Student: This site mixes positive arginines and lysines, negative aspartates, small polar groups and a few nonpolar side chains. How does an antibody satisfy them all at once?

Tutor: It needs to replace the hydrogen bonds that water gives any polar group it buries, while covering the nonpolar patches. Every structure and binding effect here is computed, and none has been checked by experiment.

Student: The target is a DUF4440 domain-containing protein from Halioglobus sp., or possibly one domain of it: MDQSHHKVLESQERELVSPDSRKNRSRIAELLADNFEEYGSSGKVFRKSDVLASLGSSVNYSLTDFSFRDIAKGITLVKYRSQTEGQVALRSSIWVQSEGNWRLLHHQATVVPHAT

The starting antibody Fv is: VH: EVHLLESGGNLVQPGGSLRLSCAASGFTFSDYLMSWVRQAPGKGLEWVSGVTSTGNYIDYADAVKGRFTITRDNSKNTLYLQMNSLRAEDTAIYYCAKSLGESDPFAFGSWGQGTLVTVSS VL: DIQMTQSPSSLSASVGDRVTITCQASQDINNYLAWYQQKPGKAPELRIYDASKLHTGVPSRFSGSGSGTDFTFTISSLQPEDIATYYCQQDNTHPLTFGPGTKVDIK

Here is the predicted structure of the unmutated complex.
């Protein structure tokens, strides 16, 4: 069973949030499908141009607990946990492959409530 | 056919206000970043402001920050520019510009014919 | 802000001549540069984006090259309808900024 694409997808998820990688707009644009959408933790819907407009800001993410489900050939669900200062979220992504390249089609974040 | 029609340009006194509109047709307006670009008489082009397709991100040239407000109404296919505290140096033709798309949002493939704003005593 | 400069400020050439315009950015903008043509009394029109990509419908006599801080726009064989002012625009860093323009005339 070849799962080498799972390592590629984890690396690409980390690229999308890395401050250094976000300095390369062309690369970030390659990682996103043209019809990319995100349901963000705030309840807002973001599209590809929103991501490209936001690259000048950075947040340090710790990404853990990656899991993968190959839904079909060239379609993989990626799930993981993110942590920033003051927020934990559960995240899911749908990646689609076209001509050997994996592009993010959809991302969703669900905020984990604080324990007081 | 992409069509952008600006309106609302007028003669106003310094300190006055104007609201520009750009009516869009021939494309799915809500799929594109939109911008205002101005050109003073006999001068070059100056980017004024832009707003992403969703409206989530907005930016302004330093010369207009705090005085101008860009908005969009995706249900009416219309881009707006509210201009307050107008100054003589705001005198220009104001163009509405449509981005190439979500992958190239900061290059402008379609432009209106512009609307003239004159700020003079 | 990123300042853009252009050279020359104006030029005259004969029909059929090769015309070259340069654009310089005050800091590295990768390949995030566009070229616009503006004919007298008209709105600007996009010719080149991402430094070298031809916009749809633009004649192949137009080309662009460069990366980093130095960029070149070329018309391989000048035509009468190419009389215009040409502007470069960086889109690497907000605010977006234009060069001052290069006026191209026919001798």

Numbering is sequential along each chain. H: and L: mark the heavy and light chains, and unprefixed residues belong to the target. What happens with H:T52L and L:Y32H?

Tutor: The modelled interaction gets much weaker. H:Thr52 in CDR-H2 hydrogen-bonds to Asp50, which leucine's side chain cannot do, and L:Tyr32 in CDR-L1 lies against Arg25 and bonds to Ser26. The variant has no reliable placement, so its contacts are unknown.

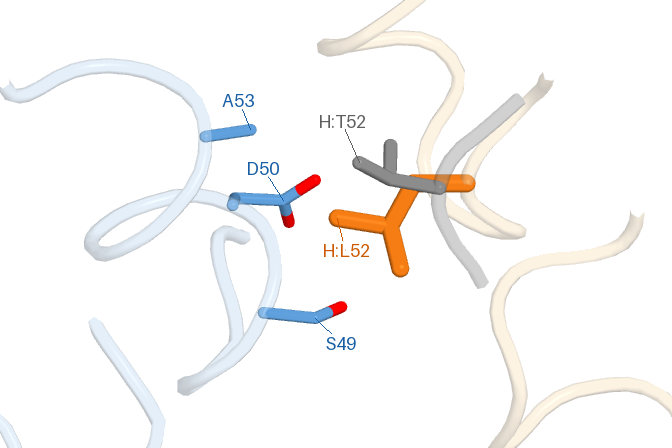
H:T52L is overlaid near Ser49, Asp50 and Ala53, with the old side chain gray, the new one orange and target residues blue. Only one of the repeated predictions is pictured each time, with dashes for its possible hydrogen bonds; the description keeps to bonds found in a majority of the models.

Student: And H:N56A with H:E102Y?

Tutor: That pair falls far behind in the prediction, with no dependable pose. H:Asn56 bonds to Asp50 and the Val45 backbone, which alanine's methyl cannot reproduce. H:Glu102 in CDR-H3 bonds to the Lys48 and Ser49 backbone. Either substitution could be responsible.

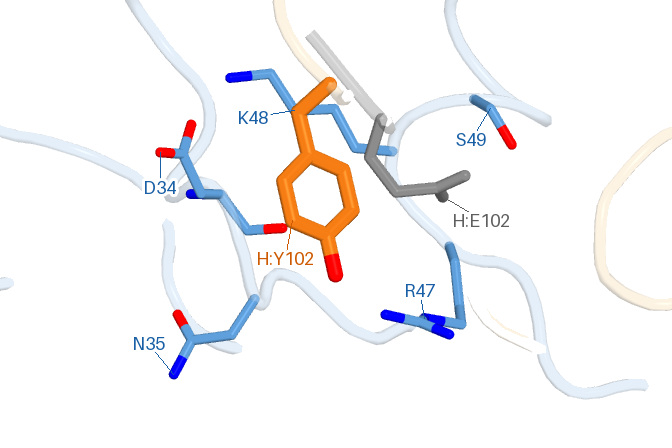
H:E102Y is overlaid near Asp34, Arg47, Lys48 and Ser49.

Student: What about H:Y57N and H:P105K?

Tutor: They make a poorer predicted binder. The H:Tyr57 ring covers Phe46, Asp50, Ala53 and Ser54, whereas asparagine reaches only Asp50. H:Pro105 rests on Ser49 and Leu52, but lysine merely grazes Arg25, a like charge. H:Glu102 also loses hydrogen bonds. Reduced packing plausibly contributes.

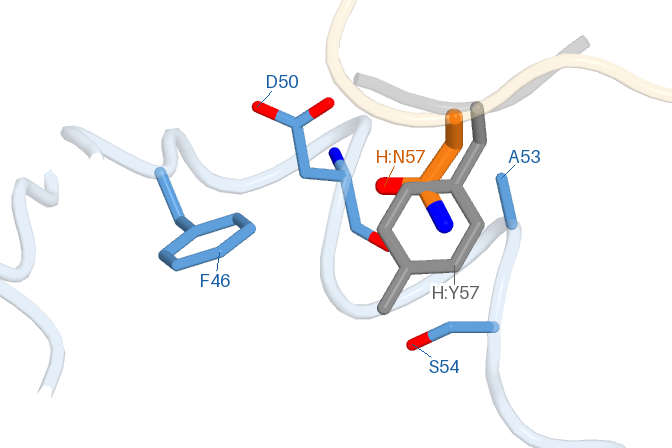
H:Y57N is shown with Phe46, Asp50, Ala53 and Ser54.

Student: Suppose we combine H:D31E, H:N56K, H:E102D and L:Y32S.

Tutor: Expect a much weaker binder. Lengthening H:Asp31 alters the partner in a salt bridge with Arg47, while the other substitutions change the reach of groups bonding to Asp50, Ser49 and Ser26. Without a credible pose, I cannot separate their effects.

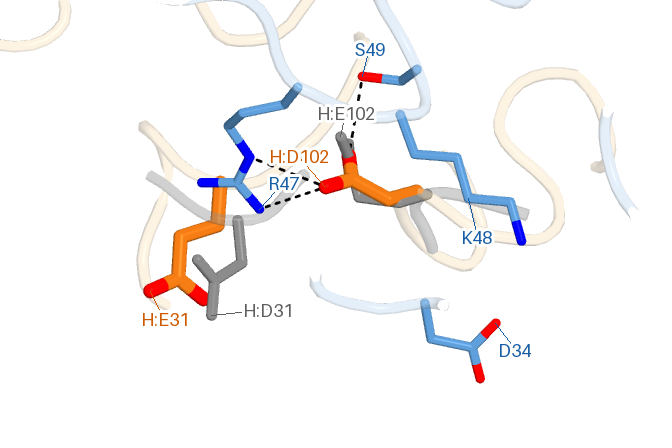
H:E102D and H:D31E appear with Asp34, Arg47, Lys48 and Ser49.

Student: How do H:T52E, H:S103E, H:P105L and H:F106Q fare?

Tutor: They are predicted to impair binding severely, and no clear pose emerges. H:Thr52 bonds to Asp50 and H:Ser103 to Asp34 and Lys48, so the glutamates may meet repulsion from the aspartates. Glutamine also removes the H:Phe106 ring that covers Arg25, Leu52 and Ala53.

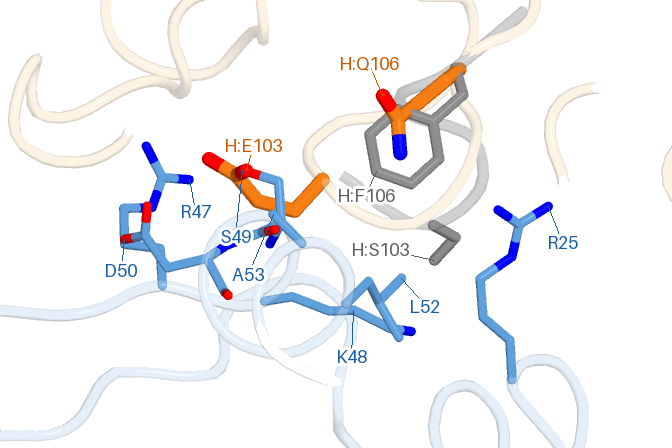
H:S103E and H:F106Q are overlaid near Arg25, Lys48, Leu52 and Ala53.

Student: What does the step with H:T52Y and H:F106W do?

Tutor: It comes out far behind in the prediction. The antibody sits differently: H:Tyr52 meets Ala53 and Ser54 instead of Asp50, and H:Trp106 keeps Arg25 but trades Leu52 and Ala53 for Leu55. The larger rings may not fit the original arrangement.

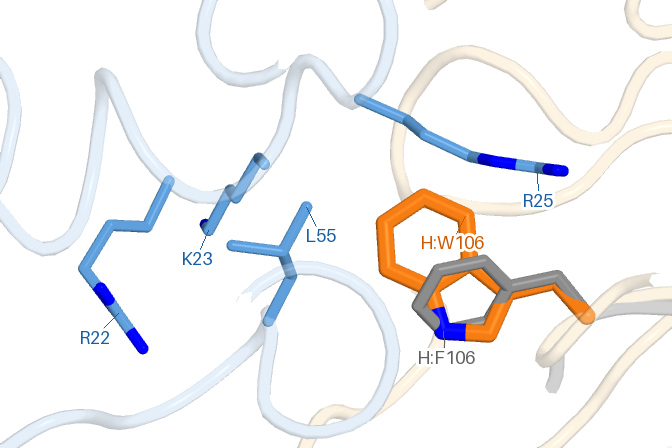
H:F106W is shown in an overlay with Arg22, Lys23, Arg25 and Leu55.

Student: And H:D31W together with L:D91E?

Tutor: Predicted binding is about unchanged, so the starting design remains the current lead. Tryptophan gives up the Arg47 salt bridge, and L:Glu91 in CDR-L3 loses the one to Arg25 while keeping its backbone hydrogen bond. The contacts don't explain why this costs so little.

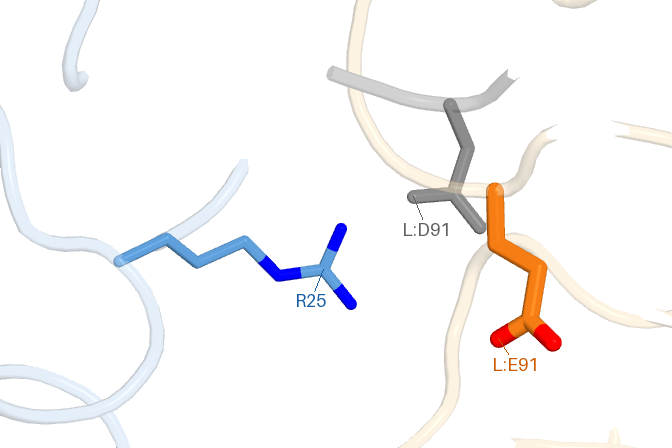
L:D91E is shown beside Arg25.

Student: What comes of H:T54G and H:E102T?

Tutor: The result is a far poorer predicted binder, without a trustworthy pose. H:Thr54 packs against Arg47 and Asp50 and bonds to the latter. Glycine removes that side chain and may loosen CDR-H2, though the substitution at H:102 clouds the attribution.

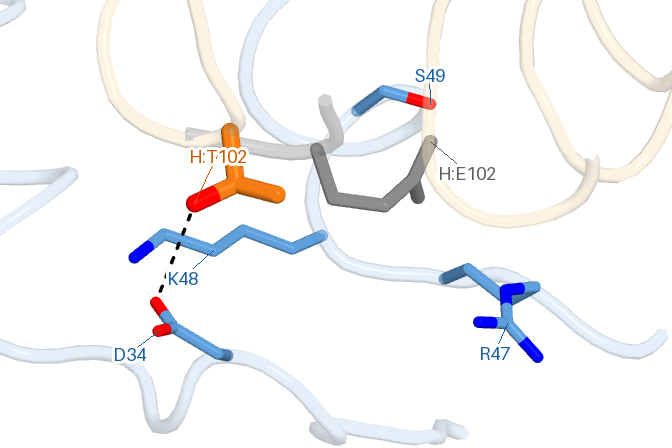
H:E102T appears with Asp34, Arg47, Lys48 and Ser49.

Student: Take H:D104E and H:P105Y, both in CDR-H3.

Tutor: The modelled interaction weakens sharply, and the placement is uncertain. H:Asp104 has no lasting target contact to lose. Replacing the proline against Ser49 and Leu52 may change the loop's shape or crowd that surface.

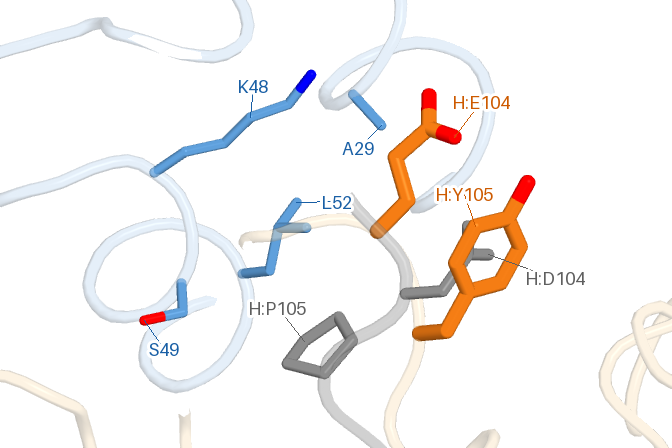
H:P105Y and H:D104E are overlaid near Ala29, Lys48, Ser49 and Leu52.

Student: What about H:S30I with H:T52V?

Tutor: This is expected to be a weaker binder. The pose shifts, the H:30 backbone bond to Arg47 disappears, and H:Val52 only brushes Gly56 and Ser58. Valine has threonine's shape without its hydroxyl, which suggests the Asp50 bond matters, although the substitution isn't isolated.

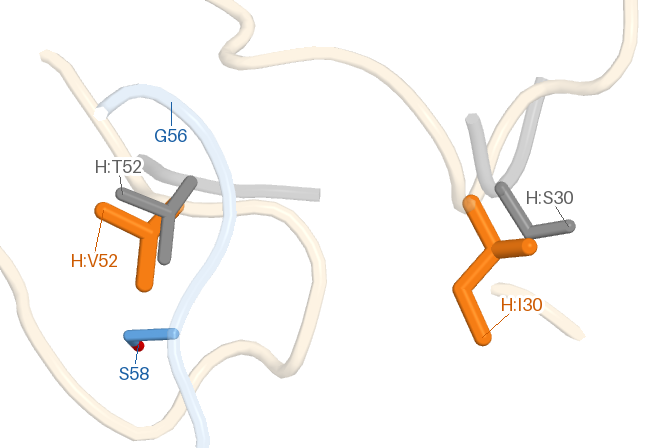
H:T52V and H:S30I are shown in an overlay with Gly56 and Ser58.

Student: How about L:N30H and L:Y32N in CDR-L1?

Tutor: They are predicted to improve binding, and the variant becomes the current lead. L:His30 gains packing against Asn24, and L:Asn32 still bonds to Ser26. L:Asn31 now bonds to Ser26 too, and L:Asn92 to the Lys23 and Arg25 backbone. This wider polar network seems to outweigh the hydrogen bonds lost by H:Ser30 and H:Ser103.

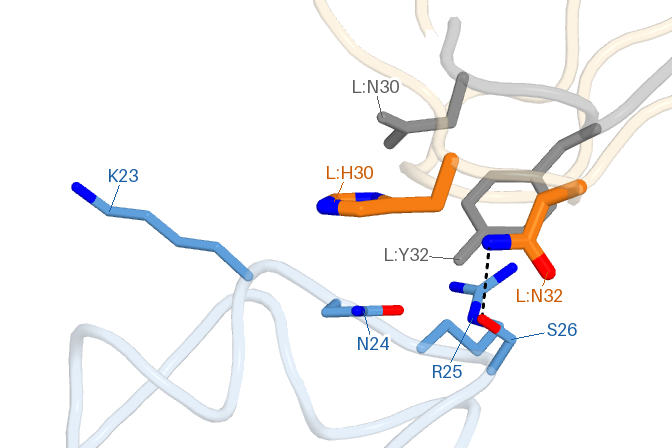
L:Y32N and L:N30H appear with Lys23, Asn24, Arg25 and Ser26.

Student: On that lead, what do H:L33V and H:D104E do?

Tutor: The modelled interaction gets stronger, and both are kept. H:33 hardly reaches Ser49 before or after, and H:104 still has no stable contact. The effect may be indirect, since H:Ser53 gains a bond to Ser49 and H:Asn56 one to Asp50.

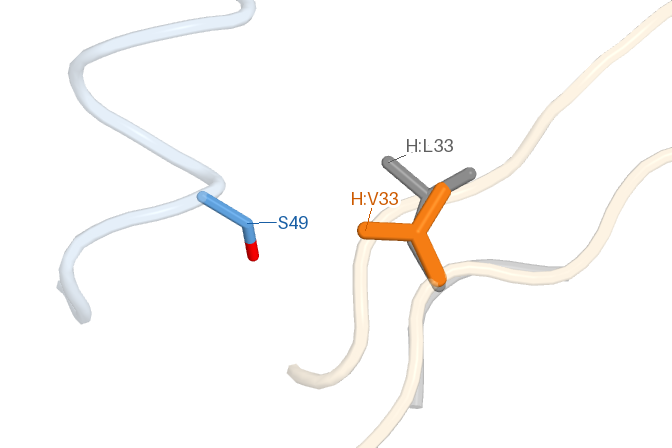
H:L33V is shown beside Ser49.

Student: And adding L:D50Q and L:T93I?

Tutor: That comes out ahead in the prediction and is carried forward. L:Gln50 in CDR-L2 skims Ser26, where aspartate made no steady contact, while L:Ile93 loses threonine's faint touch on Arg25. Those differences explain little, but L:Asn32 gains a bond to Asn24 and packing against Ser26.

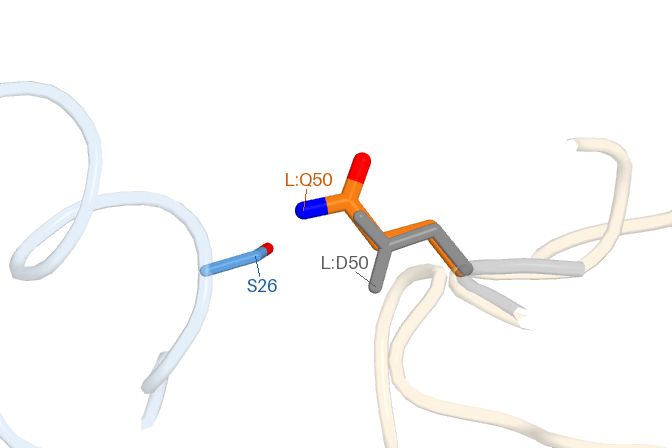
L:D50Q is shown beside Ser26.

Student: What if we add H:S99G, H:E102A, L:N32S and L:H94W?

Tutor: We get a better predicted binder, now the current lead. L:Trp94 packs against Ala53, where histidine had no lasting contact. L:Ser32 keeps only a bond to Arg25, and L:Gln50 picks up one to Ser26. H:Gly99, like the serine, stays off the target. H:Ala102 gives up glutamate's bonds to Lys48 and Ser49 and rests on Asp34, so that glutamate is dispensable in this setting. The added ring may help, but the four share the credit.

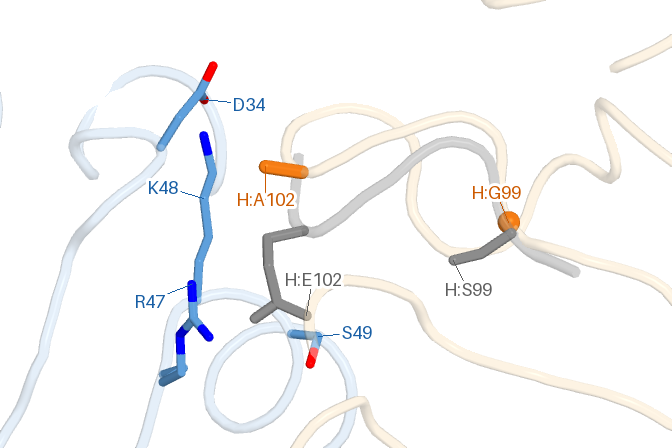
H:E102A and H:S99G appear with Asp34, Arg47, Lys48 and Ser49.

Student: How does the lead respond to H:Y57M and H:P105A?

Tutor: Its modelled interaction gets far weaker. In an altered pose, H:Met57 lies against Pro19, Arg22 and Lys23, far from tyrosine's patch around Phe46. H:Ala105 leaves Leu52 and scarcely reaches Ala53. As when these positions changed together earlier, one or both rings appear to help seat the antibody.

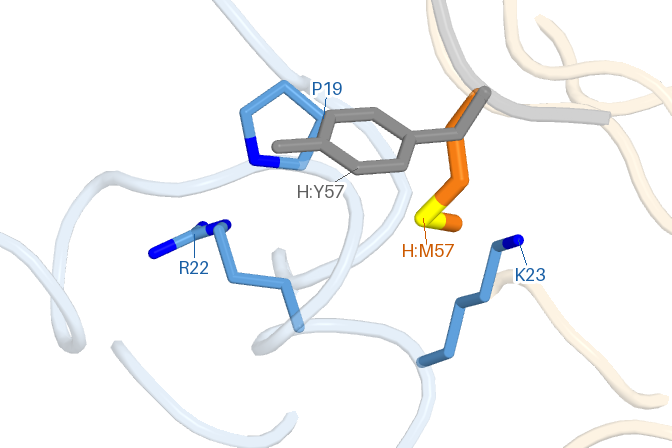
H:Y57M is shown in an overlay with Pro19, Arg22 and Lys23.

Student: And L:S32R with L:D91E?

Tutor: They are predicted to impair binding. L:Arg32 bonds to Ser26 instead of Arg25, and L:Glu91 loses both the salt bridge and the backbone bond to Arg25. H:Ser103 and H:Phe106 let go of it too, although L:Asn92 and L:Ile93 gain contacts there. Since L:D91E was tolerated earlier, a bulky positive charge near Arg25 is a reasonable suspect.

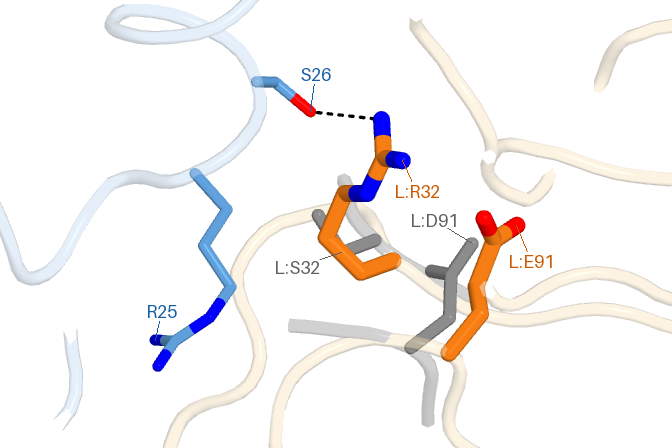
L:S32R and L:D91E appear with Arg25 and Ser26.

Student: What about L:H30Q and L:N31W?

Tutor: The pair comes out behind in the prediction. Glutamine preserves histidine's packing against Asn24, but tryptophan loses the L:Asn31 bond to Ser26 and finds no replacement. That loss is the likelier cause.

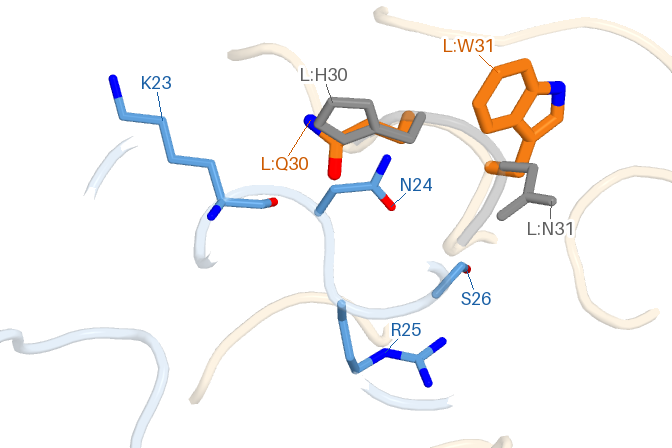
L:H30Q and L:N31W appear with Lys23, Asn24, Arg25 and Ser26.

Student: Which design is best overall?

Tutor: The one carrying H:L33V, H:S99G, H:E102A, H:D104E, L:N30H, L:Y32S, L:D50Q, L:T93I and L:H94W. It is expected to be a far stronger binder than the start, and its interface is confidently modelled, with H:Glu104 now forming a salt bridge to Arg25. Its sequence is: VH: EVHLLESGGNLVQPGGSLRLSCAASGFTFSDYVMSWVRQAPGKGLEWVSGVTSTGNYIDYADAVKGRFTITRDNSKNTLYLQMNSLRAEDTAIYYCAKGLGASEPFAFGSWGQGTLVTVSS VL: DIQMTQSPSSLSASVGDRVTITCQASQDIHNSLAWYQQKPGKAPELRIYQASKLHTGVPSRFSGSGSGTDFTFTISSLQPEDIATYYCQQDNIWPLTFGPGTKVDIK

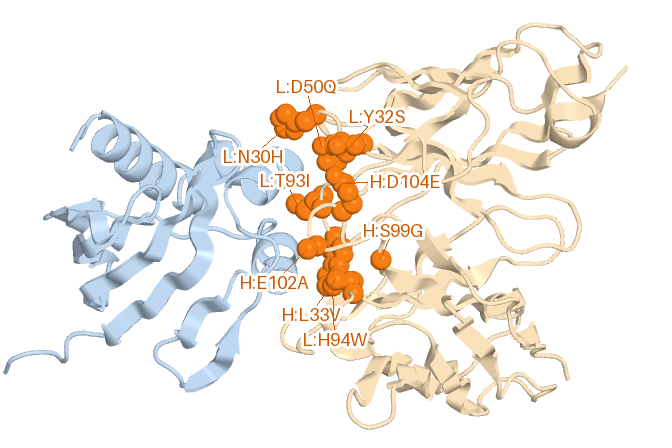
The whole complex has the target in pale blue, the binder in pale orange and side chains that differ from the start as orange spheres.

Student: So what does this target want from a binder?

Tutor: The predictions favor small hydrogen-bonding side chains around Ser49 and Asp50, supplied by H:Thr52, H:Ser53, H:Thr54 and H:Asn56. They favor rings over Phe46, Leu52 and Ala53, from H:Tyr57, H:Pro105, H:Phe106 and L:Trp94. The stretch from Lys23 to Ser26 suits compact polar partners such as L:Asn31, L:Ser32 and L:Asn92, with L:Asp91 and H:Glu104 balancing the charge of Arg25.

They disfavor removing the hydrogen-bonding groups near Asp50, replacing H:Tyr57, H:Pro105 or H:Phe106, and putting tryptophan at L:31 or arginine at L:32. Every step changes several residues, so these single-position preferences remain inferences.